Student: The target is a metal-binding protein from Notoacmeibacter, and the surface our nanobody covers combines a helical face with a neighbouring loop.

The target sequence is: MSNDPSINADREGTLLLCRLCWEESGAVVDRWKKRAAKSGIQVQMVDCMAACDHGPSGALAAPGAWTYLLGHLKEADGDALFWGATALARSKDGLLPWDYRPARYRKIIRGRIPPIAAGQ

The starting nanobody is: QVQLQESGGGLVQPGGSLRLSCAASGSISSNTDMGWYRQVPGKERELVATIWSDGGTFFADSARGRFTISRGNAKNTVYLQMNNLKPEDTAVYYCWSYDRDRGRSATWGQGTQVTVSS

In silico complex, binder last:
Amino acid sequence: MSNDPSINADREGTLLLCRLCWEESGAVVDRWKKRAAKSGIQVQMVDCMAACDHGPSGALAAPGAWTYLLGHLKEADGDALFWGATALARSKDGLLPWDYRPARYRKIIRGRIPPIAAGQ
Amino acid sequence: QVQLQESGGGLVQPGGSLRLSCAASGSISSNTDMGWYRQVPGKERELVATIWSDGGTFFADSARGRFTISRGNAKNTVYLQMNNLKPEDTAVYYCWSYDRDRGRSATWGQGTQVTVSS
């Protein structure tokens, strides 16, 4: 049976991390990947997202949701990032909730990009 | 407009347990998220736990394995069960709720003090 407990989730949150920014932080990345496996969150290493001047950079994404470009990330941001990936995936309007998100997001959000309109 | 009242805080020894309650006045929609932040004076509020309207939960790494979050029968009360408490858990704990249908802003309680000390 290929079905799993997450079959009611329409979207899966993804934490994208700049491969270059995080190349010397393997222990942090490994820890976050282990946490993601337990949380239903994907962690993907991606090529440069043109945000290295505000590094370490990353992004939060989910199908049909706004994509959030992140910078100035730190090891201590794990809770904020995993909360954000989970919240984005559960969001009906495709946005991170602004009023009860961790305050850290004021310093790490570099921008947000709307999903491509599909007409439906 | 919903109002939130926390209770259950107090002084406890390390290794002890507390159960925080957050009661909403009035009706909570089925599309409401609730949760807990905590704050130590001089620091920013720190995420502790969230329970989303679909029943999913999130815990800060420091809380995982020690804390659980649940909602009461009528879904207008949220509970935070805190076990194996440590001095680092000392803070004012704030309950919040967010009605996804209204979408404007979260409602916050006034907080309850938790002190973990010998």

How do they meet?

Tutor: All structures and outcomes here are computed, with nothing measured at the bench. Numbering runs sequentially along each chain, without an antibody scheme. The binder's CDR2 lies across the target helix bearing Asp79, Phe82, Trp83, Thr86, Ala87 and Arg90. Residues from CDR1, CDR3 and the framework gather around Tyr100 in the target's loop. Each variant is compared with the working design, meaning the best so far.

Student: What happens when the binder's Phe58, in CDR2, goes to Asn?

Tutor: That variant is predicted to bind worse. The phenyl ring rests against the target's Asp79, Phe82 and Trp83, whereas Asn meets only Thr86. A small polar amide probably makes a poor partner for this aromatic patch.

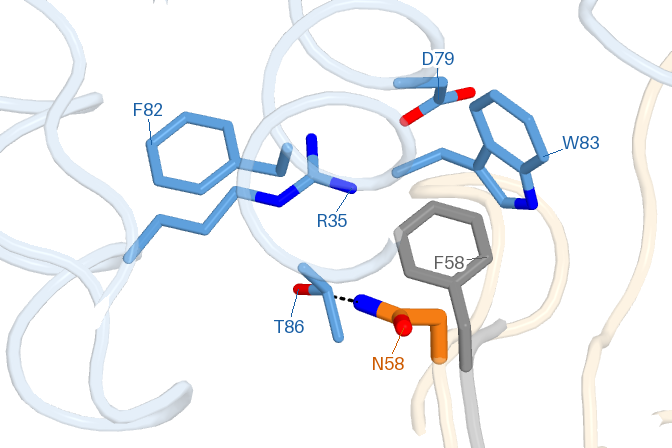
Phe58 to Asn, with the old side chain gray, the new one orange, and target residues including Asp79, Phe82, Trp83 and Thr86 blue. Here and below, any dashes link polar atoms that lie close in one sampled model; only those that persist from model to model count as bonds in the text.

Student: And Asp33 to Tyr, in CDR1?

Tutor: The modelled interface deteriorates. Asp33 hydrogen-bonds to the target's Tyr100, while the longer Tyr bonds to the backbone of target Arg90 instead, apparently a poor exchange.

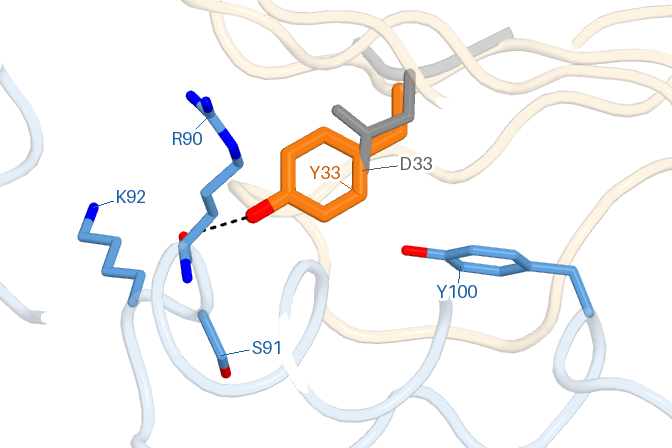
Asp33 to Tyr, with target Arg90, Ser91, Lys92 and Tyr100.

Student: What about Trp52 to Thr, in CDR2?

Tutor: It is expected to be a far weaker binder. Trp52 spreads over the target's Trp83, Thr86, Ala87 and Arg90. With Thr there is no reliable placement of the nanobody, so we can only infer that it is too small to cover this stretch of helix.

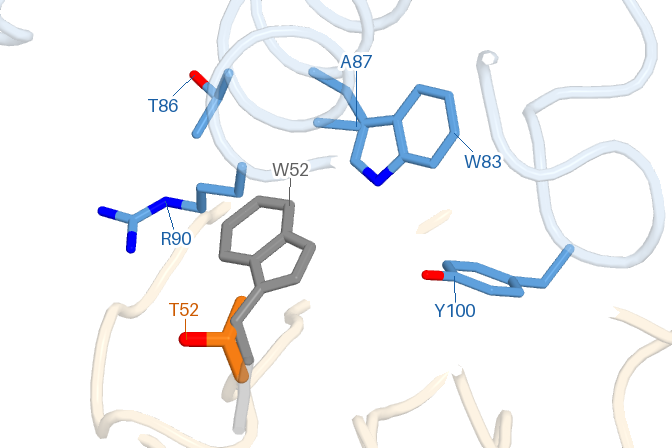
Trp52 to Thr, laid onto the earlier design's pose, with target Trp83, Thr86, Ala87 and Arg90.

Student: How does the binder's Phe58 to Ala fare?

Tutor: It is predicted to bind worse. The ring's packing against target Asp79, Phe82 and Trp83 disappears, and the methyl group finds no lasting partner. The binder's Asp61 also ends up near target Asp79, where like charges may repel.

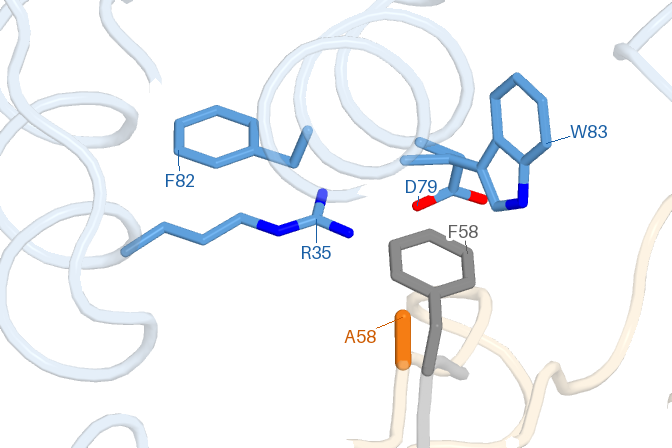
Phe58 to Ala, with target Arg35, Asp79, Phe82 and Trp83.

Student: Suppose the mutation is Asp33 to Arg in the binder.

Tutor: The modelled interface deteriorates sharply. A short acid bonded to target Tyr100 becomes a long, positive side chain, and the pose turns uncertain. Size, charge or both could be responsible.

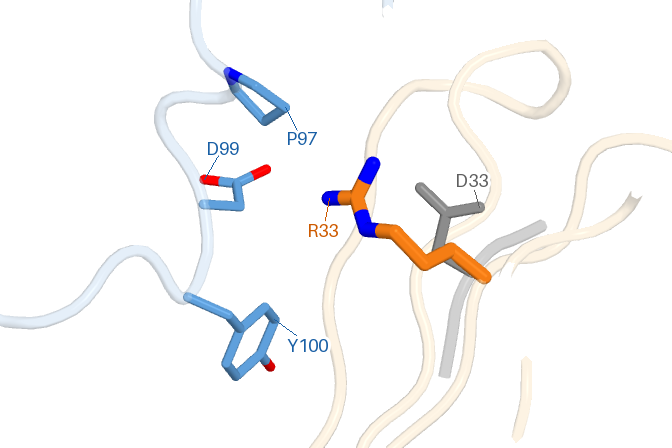
Asp33 to Arg, with target Pro97, Asp99 and Tyr100.

Student: What does Arg100 to Gly do, in the binder's CDR3?

Tutor: This variant is predicted to bind better, and it becomes the working design. The arginine only grazes the target's Arg90, Ser91 and Lys92, and Gly makes no stable contact. Elsewhere, binder Asn31 now lies against Lys92 and binder Trp52 hydrogen-bonds to target Tyr100, though binder Ala106 loses touch with that tyrosine. Removing a positive charge beside a positive patch may help, as may letting the loop settle differently.

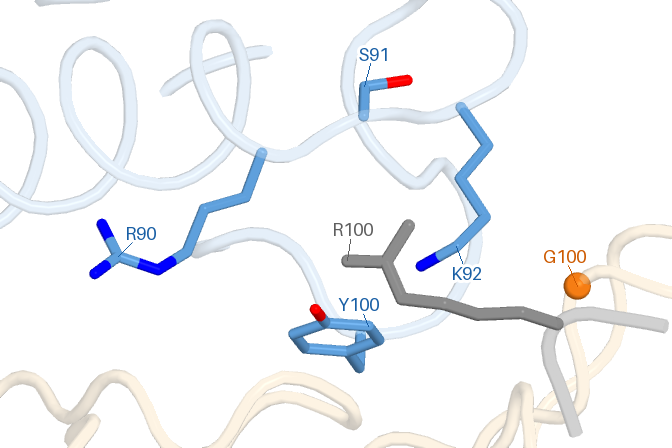
Binder Arg100 to Gly, with target Arg90, Ser91, Lys92 and Tyr100.

Student: And Ala106 to Val, also in CDR3?

Tutor: Predicted binding is about the same, so Ala stays. Both side chains touch the target's Asp99. With Val, the backbone hydrogen bond to Asp99 is lost, along with binder Trp108's contact with target Tyr100, at no evident cost.

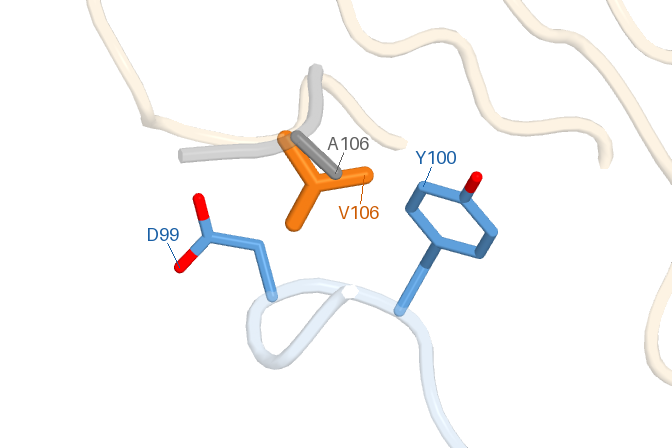
Ala106 to Val, with target Asp99 and Tyr100.

Student: What comes of Phe59 to Ile, in CDR2?

Tutor: The modelled interface holds level, and Phe is retained. Either residue merely brushes target Arg35. The hydrogen bonds from binder Asp33 and Trp52 to target Tyr100 vanish, a caution against treating any single bond as decisive.

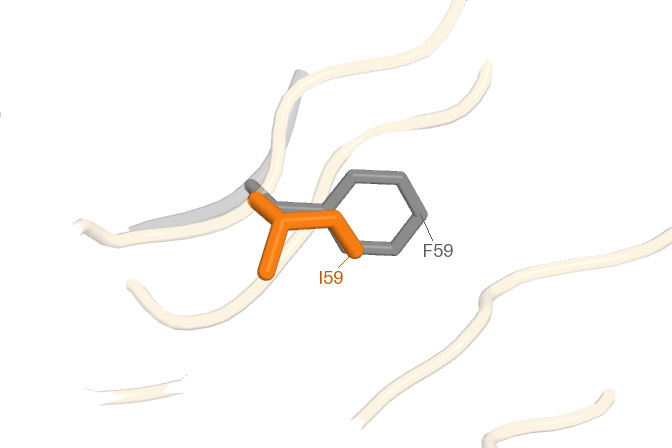
Phe59 to Ile, with no target residue near enough to draw.

Student: How about the binder's Phe58 to Leu?

Tutor: A far weaker binder is expected. Leu touches target Trp83 and Thr86 but gives up Asp79 and Phe82. Hydrogen bonds also disappear between binder Tyr37 and the target's Arg101 backbone, and between binder Trp52 and target Tyr100. Hydrophobicity alone seems insufficient here, perhaps because a branched chain cannot lie as a flat ring does.

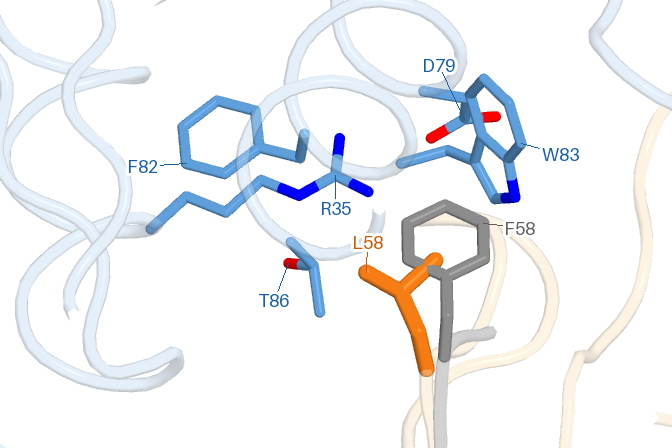
Phe58 to Leu, with target Asp79, Phe82, Trp83 and Thr86.

Student: What happens with the binder's Trp52 to Phe?

Tutor: The modelled interface improves, and the mutation joins Gly100 in the working design. Phe keeps the contacts with target Thr86, Ala87 and Arg90, while giving up Trp83 and the hydrogen bond to Tyr100. Binder Thr50 now meets target Tyr100, and binder Tyr98 meets target Pro97. The smaller ring plausibly still covers the helix while letting other residues settle against the loop.

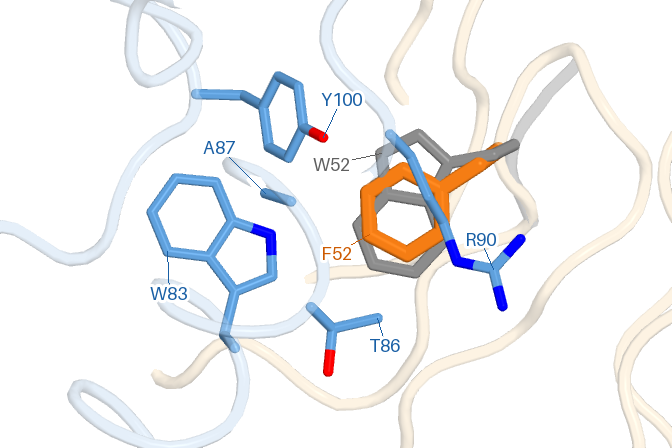
Trp52 to Phe, with target Trp83, Thr86, Ala87, Arg90 and Tyr100.

Student: And the binder's Phe58 to Trp?

Tutor: It is predicted to bind about equally well, so Phe remains. Trp preserves the contacts with target Asp79, Phe82 and Trp83 and adds Thr86, while binder Trp108 parts from target Tyr100. The patch appears to accept a larger ring without rewarding it.

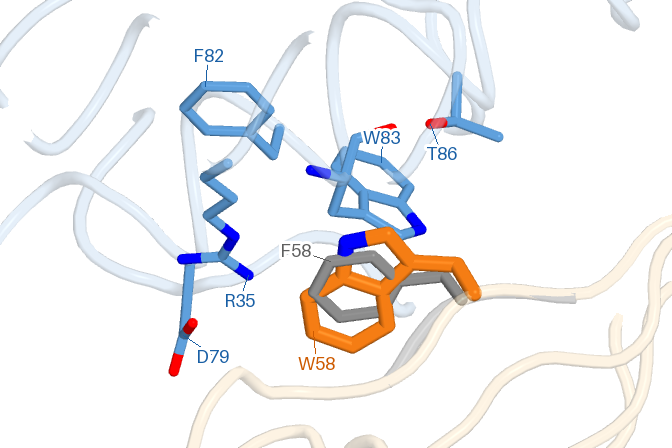
Phe58 to Trp, with target Asp79, Phe82, Trp83 and Thr86.

Student: What does Phe58 to Leu do now that the binder carries Phe52?

Tutor: Again it is predicted to bind far worse. Of the ring's target partners, Leu retains only Trp83. Binder Thr50 leaves target Tyr100, and binder Tyr98 loses a hydrogen bond to the backbone of target Trp98. The contacts don't explain why Leu costs more than Ala, although those mutations sit in different working designs.

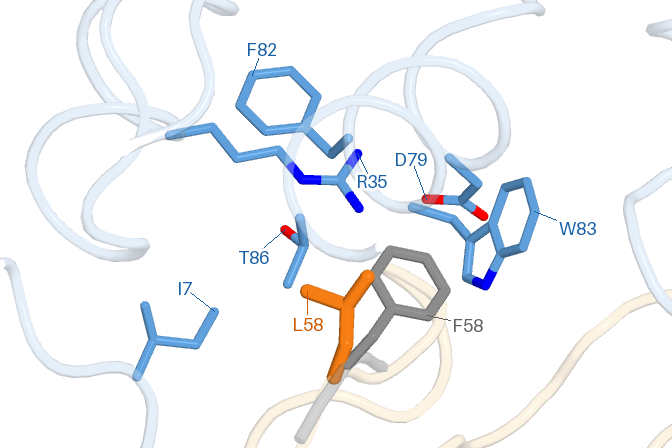
Phe58 to Leu, with target residues including Asp79, Phe82 and Trp83.

Student: What about Thr57 to Ser, in CDR2?

Tutor: Expected binding hardly changes, and Thr stays. Both residues only skim target Thr86, so the methyl group that distinguishes them probably does little at the interface.

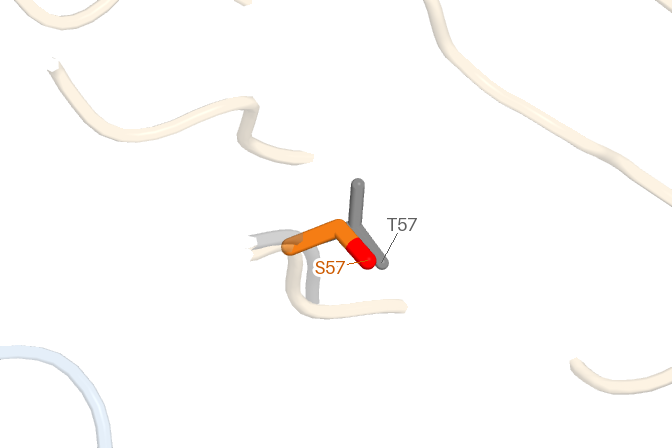
Thr57 to Ser, with no target residue close enough to show.

Student: How does the binder's Phe52 to Gln turn out?

Tutor: It is expected to be a much weaker binder. The ring lying on target Thr86, Ala87 and Arg90 is gone, and no trustworthy pose emerges. Together with the Thr variant, this suggests that polar side chains cannot replace an aromatic surface here.

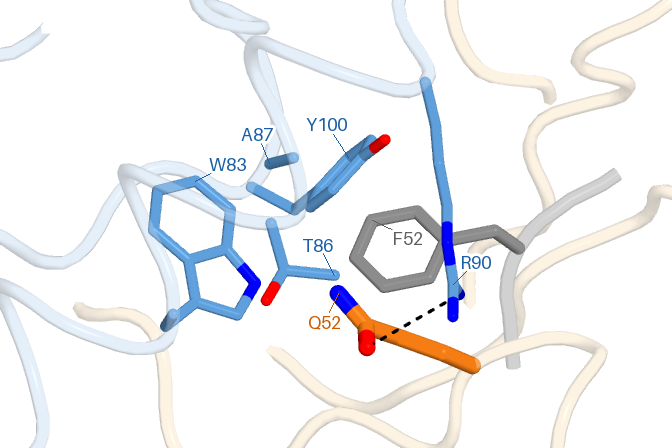
Phe52 to Gln, with target Trp83, Thr86, Ala87 and Arg90.

Student: And the binder's Asp33 to Pro?

Tutor: The modelled interface deteriorates greatly. Pro still touches target Tyr100 but cannot hydrogen-bond to it as Asp does. Binder Asn31 leaves target Lys92, and binder Tyr37 loses its packing on Tyr100 and its bond to the target's Arg101 backbone. Proline's constrained backbone may spread the disturbance beyond its own position.

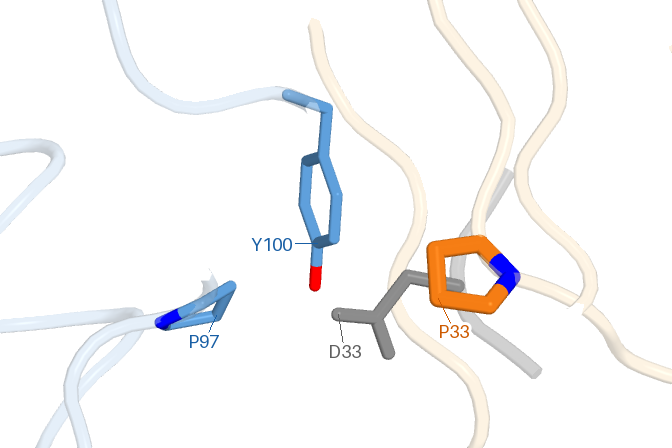
Asp33 to Pro, with target Pro97 and Tyr100.

Student: What follows from the binder's Ala106 to Lys?

Tutor: This variant is predicted to bind far worse. Lys still lies against target Asp99, but a hydrogen bond to that residue's backbone replaces the one made by Ala's backbone. Binder Trp108 loses target Tyr100, yet that also happens with Val, so the contacts leave the penalty largely unexplained. Lysine's length or charge may be at fault.

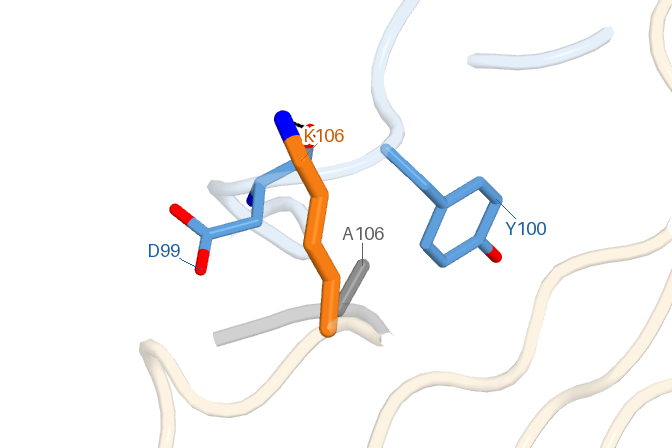
Ala106 to Lys, with target Asp99 and Tyr100.

Student: What about Asn31 to Asp, in CDR1?

Tutor: It is expected to be about as strong a binder, and Asn is kept. Asp maintains the contact with target Lys92 and adds a salt bridge. Binder Arg104 gains contacts with target Leu95 and the Leu96 backbone, but also nears the target's positive Arg101. These effects may cancel, and salt bridges exposed to water often contribute little.

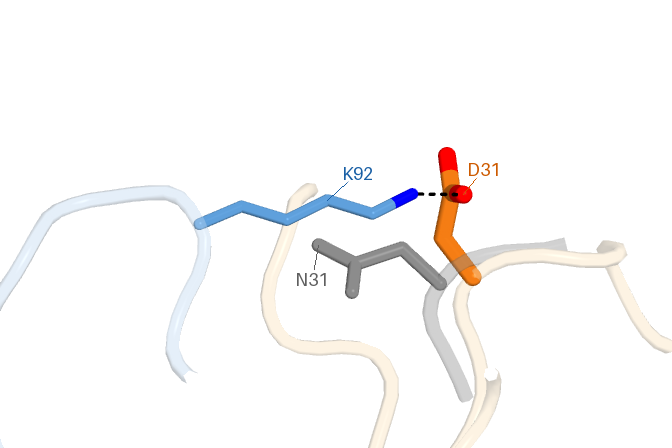
Asn31 to Asp, with target Lys92.

Student: How does Gly56 to Phe fare, in CDR2?

Tutor: The modelled interface is neither clearly better nor worse, so Gly stays. Gly scarcely reaches target Arg90, whereas Phe leans on both Thr86 and Arg90. Binder Asp54 stops packing against that arginine, so one contact may simply substitute for another.

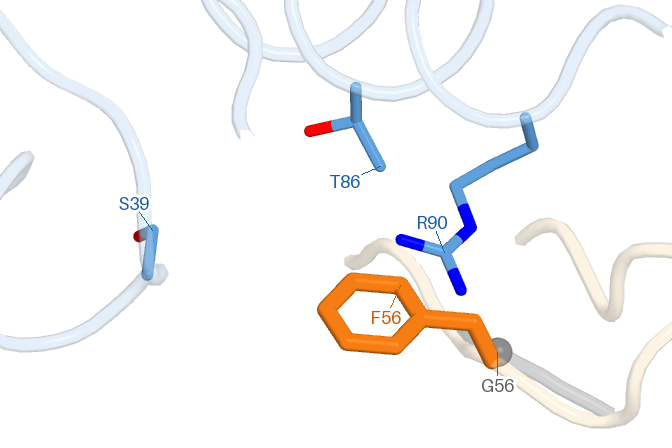
Gly56 to Phe, with target Ser39, Thr86 and Arg90.

Student: And the binder's Phe59 to Tyr?

Tutor: Predicted binding is essentially unchanged, and the mutation is not carried forward. A glancing contact with target Arg35 becomes a hydrogen bond from the binder's backbone, and binder Arg64 is no longer near the like charge of target Lys38. Neither appears to matter much.

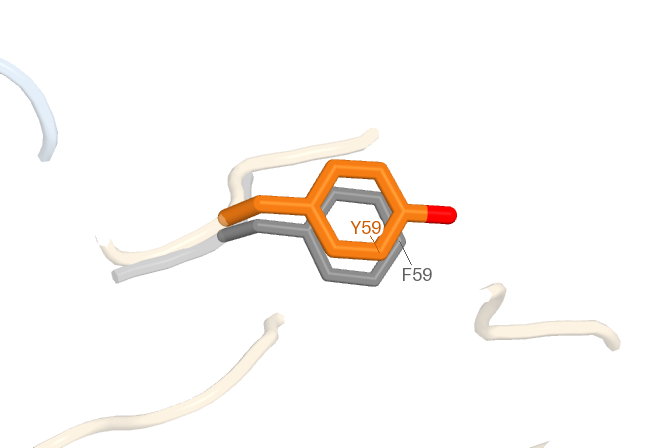
Phe59 to Tyr, with no target residue within drawing range.

Student: Which design is best overall?

Tutor: The one carrying Arg100 to Gly and Trp52 to Phe. It is predicted to bind far better than the start, and its interface is modelled with confidence.

Its sequence is: QVQLQESGGGLVQPGGSLRLSCAASGSISSNTDMGWYRQVPGKERELVATIFSDGGTFFADSARGRFTISRGNAKNTVYLQMNNLKPEDTAVYYCWSYDGDRGRSATWGQGTQVTVSS

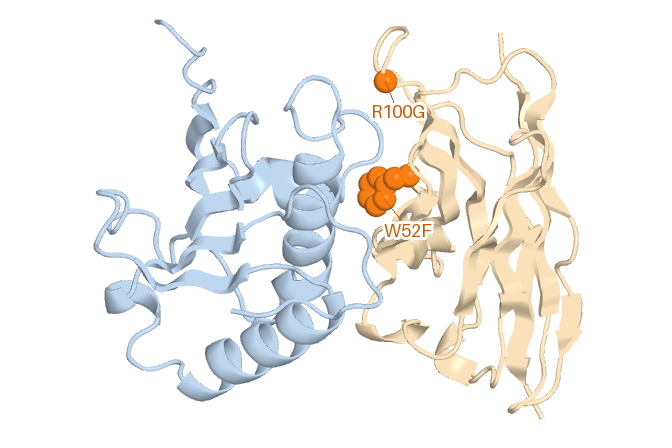
The whole final complex, with the target pale blue, the binder pale orange, and the mutated positions, Phe52 and Gly100, as orange spheres.

Student: So what does this target want from a binder?

Tutor: On the helix, the predictions favor aromatic rings at binder positions 52 and 58. At 52, Phe suits the target's Thr86, Ala87 and Arg90 better than Trp does, with binder Asp54 forming a salt bridge to that arginine alongside. At 58, either Phe or Trp covers the target's Asp79, Phe82 and Trp83.

On the loop, the modelled interface centres on the target's Tyr100, surrounded by the binder's Asp33, Tyr37, Thr50, Trp96, Tyr98 and Trp108. Of these only position 33 is varied, and the short, acidic Asp is preferred. The predictions also favor a small nonpolar residue at binder position 106, against target Asp99, and Gly over Arg at binder position 100, near target Arg90 and Lys92.

The mutations at binder positions 31, 56, 57 and 59 make little predicted difference, even when they add contacts. What the predictions warn against in the binder is losing the ring at 52 or 58, putting a bulky residue or proline at 33, and placing Lys at 106.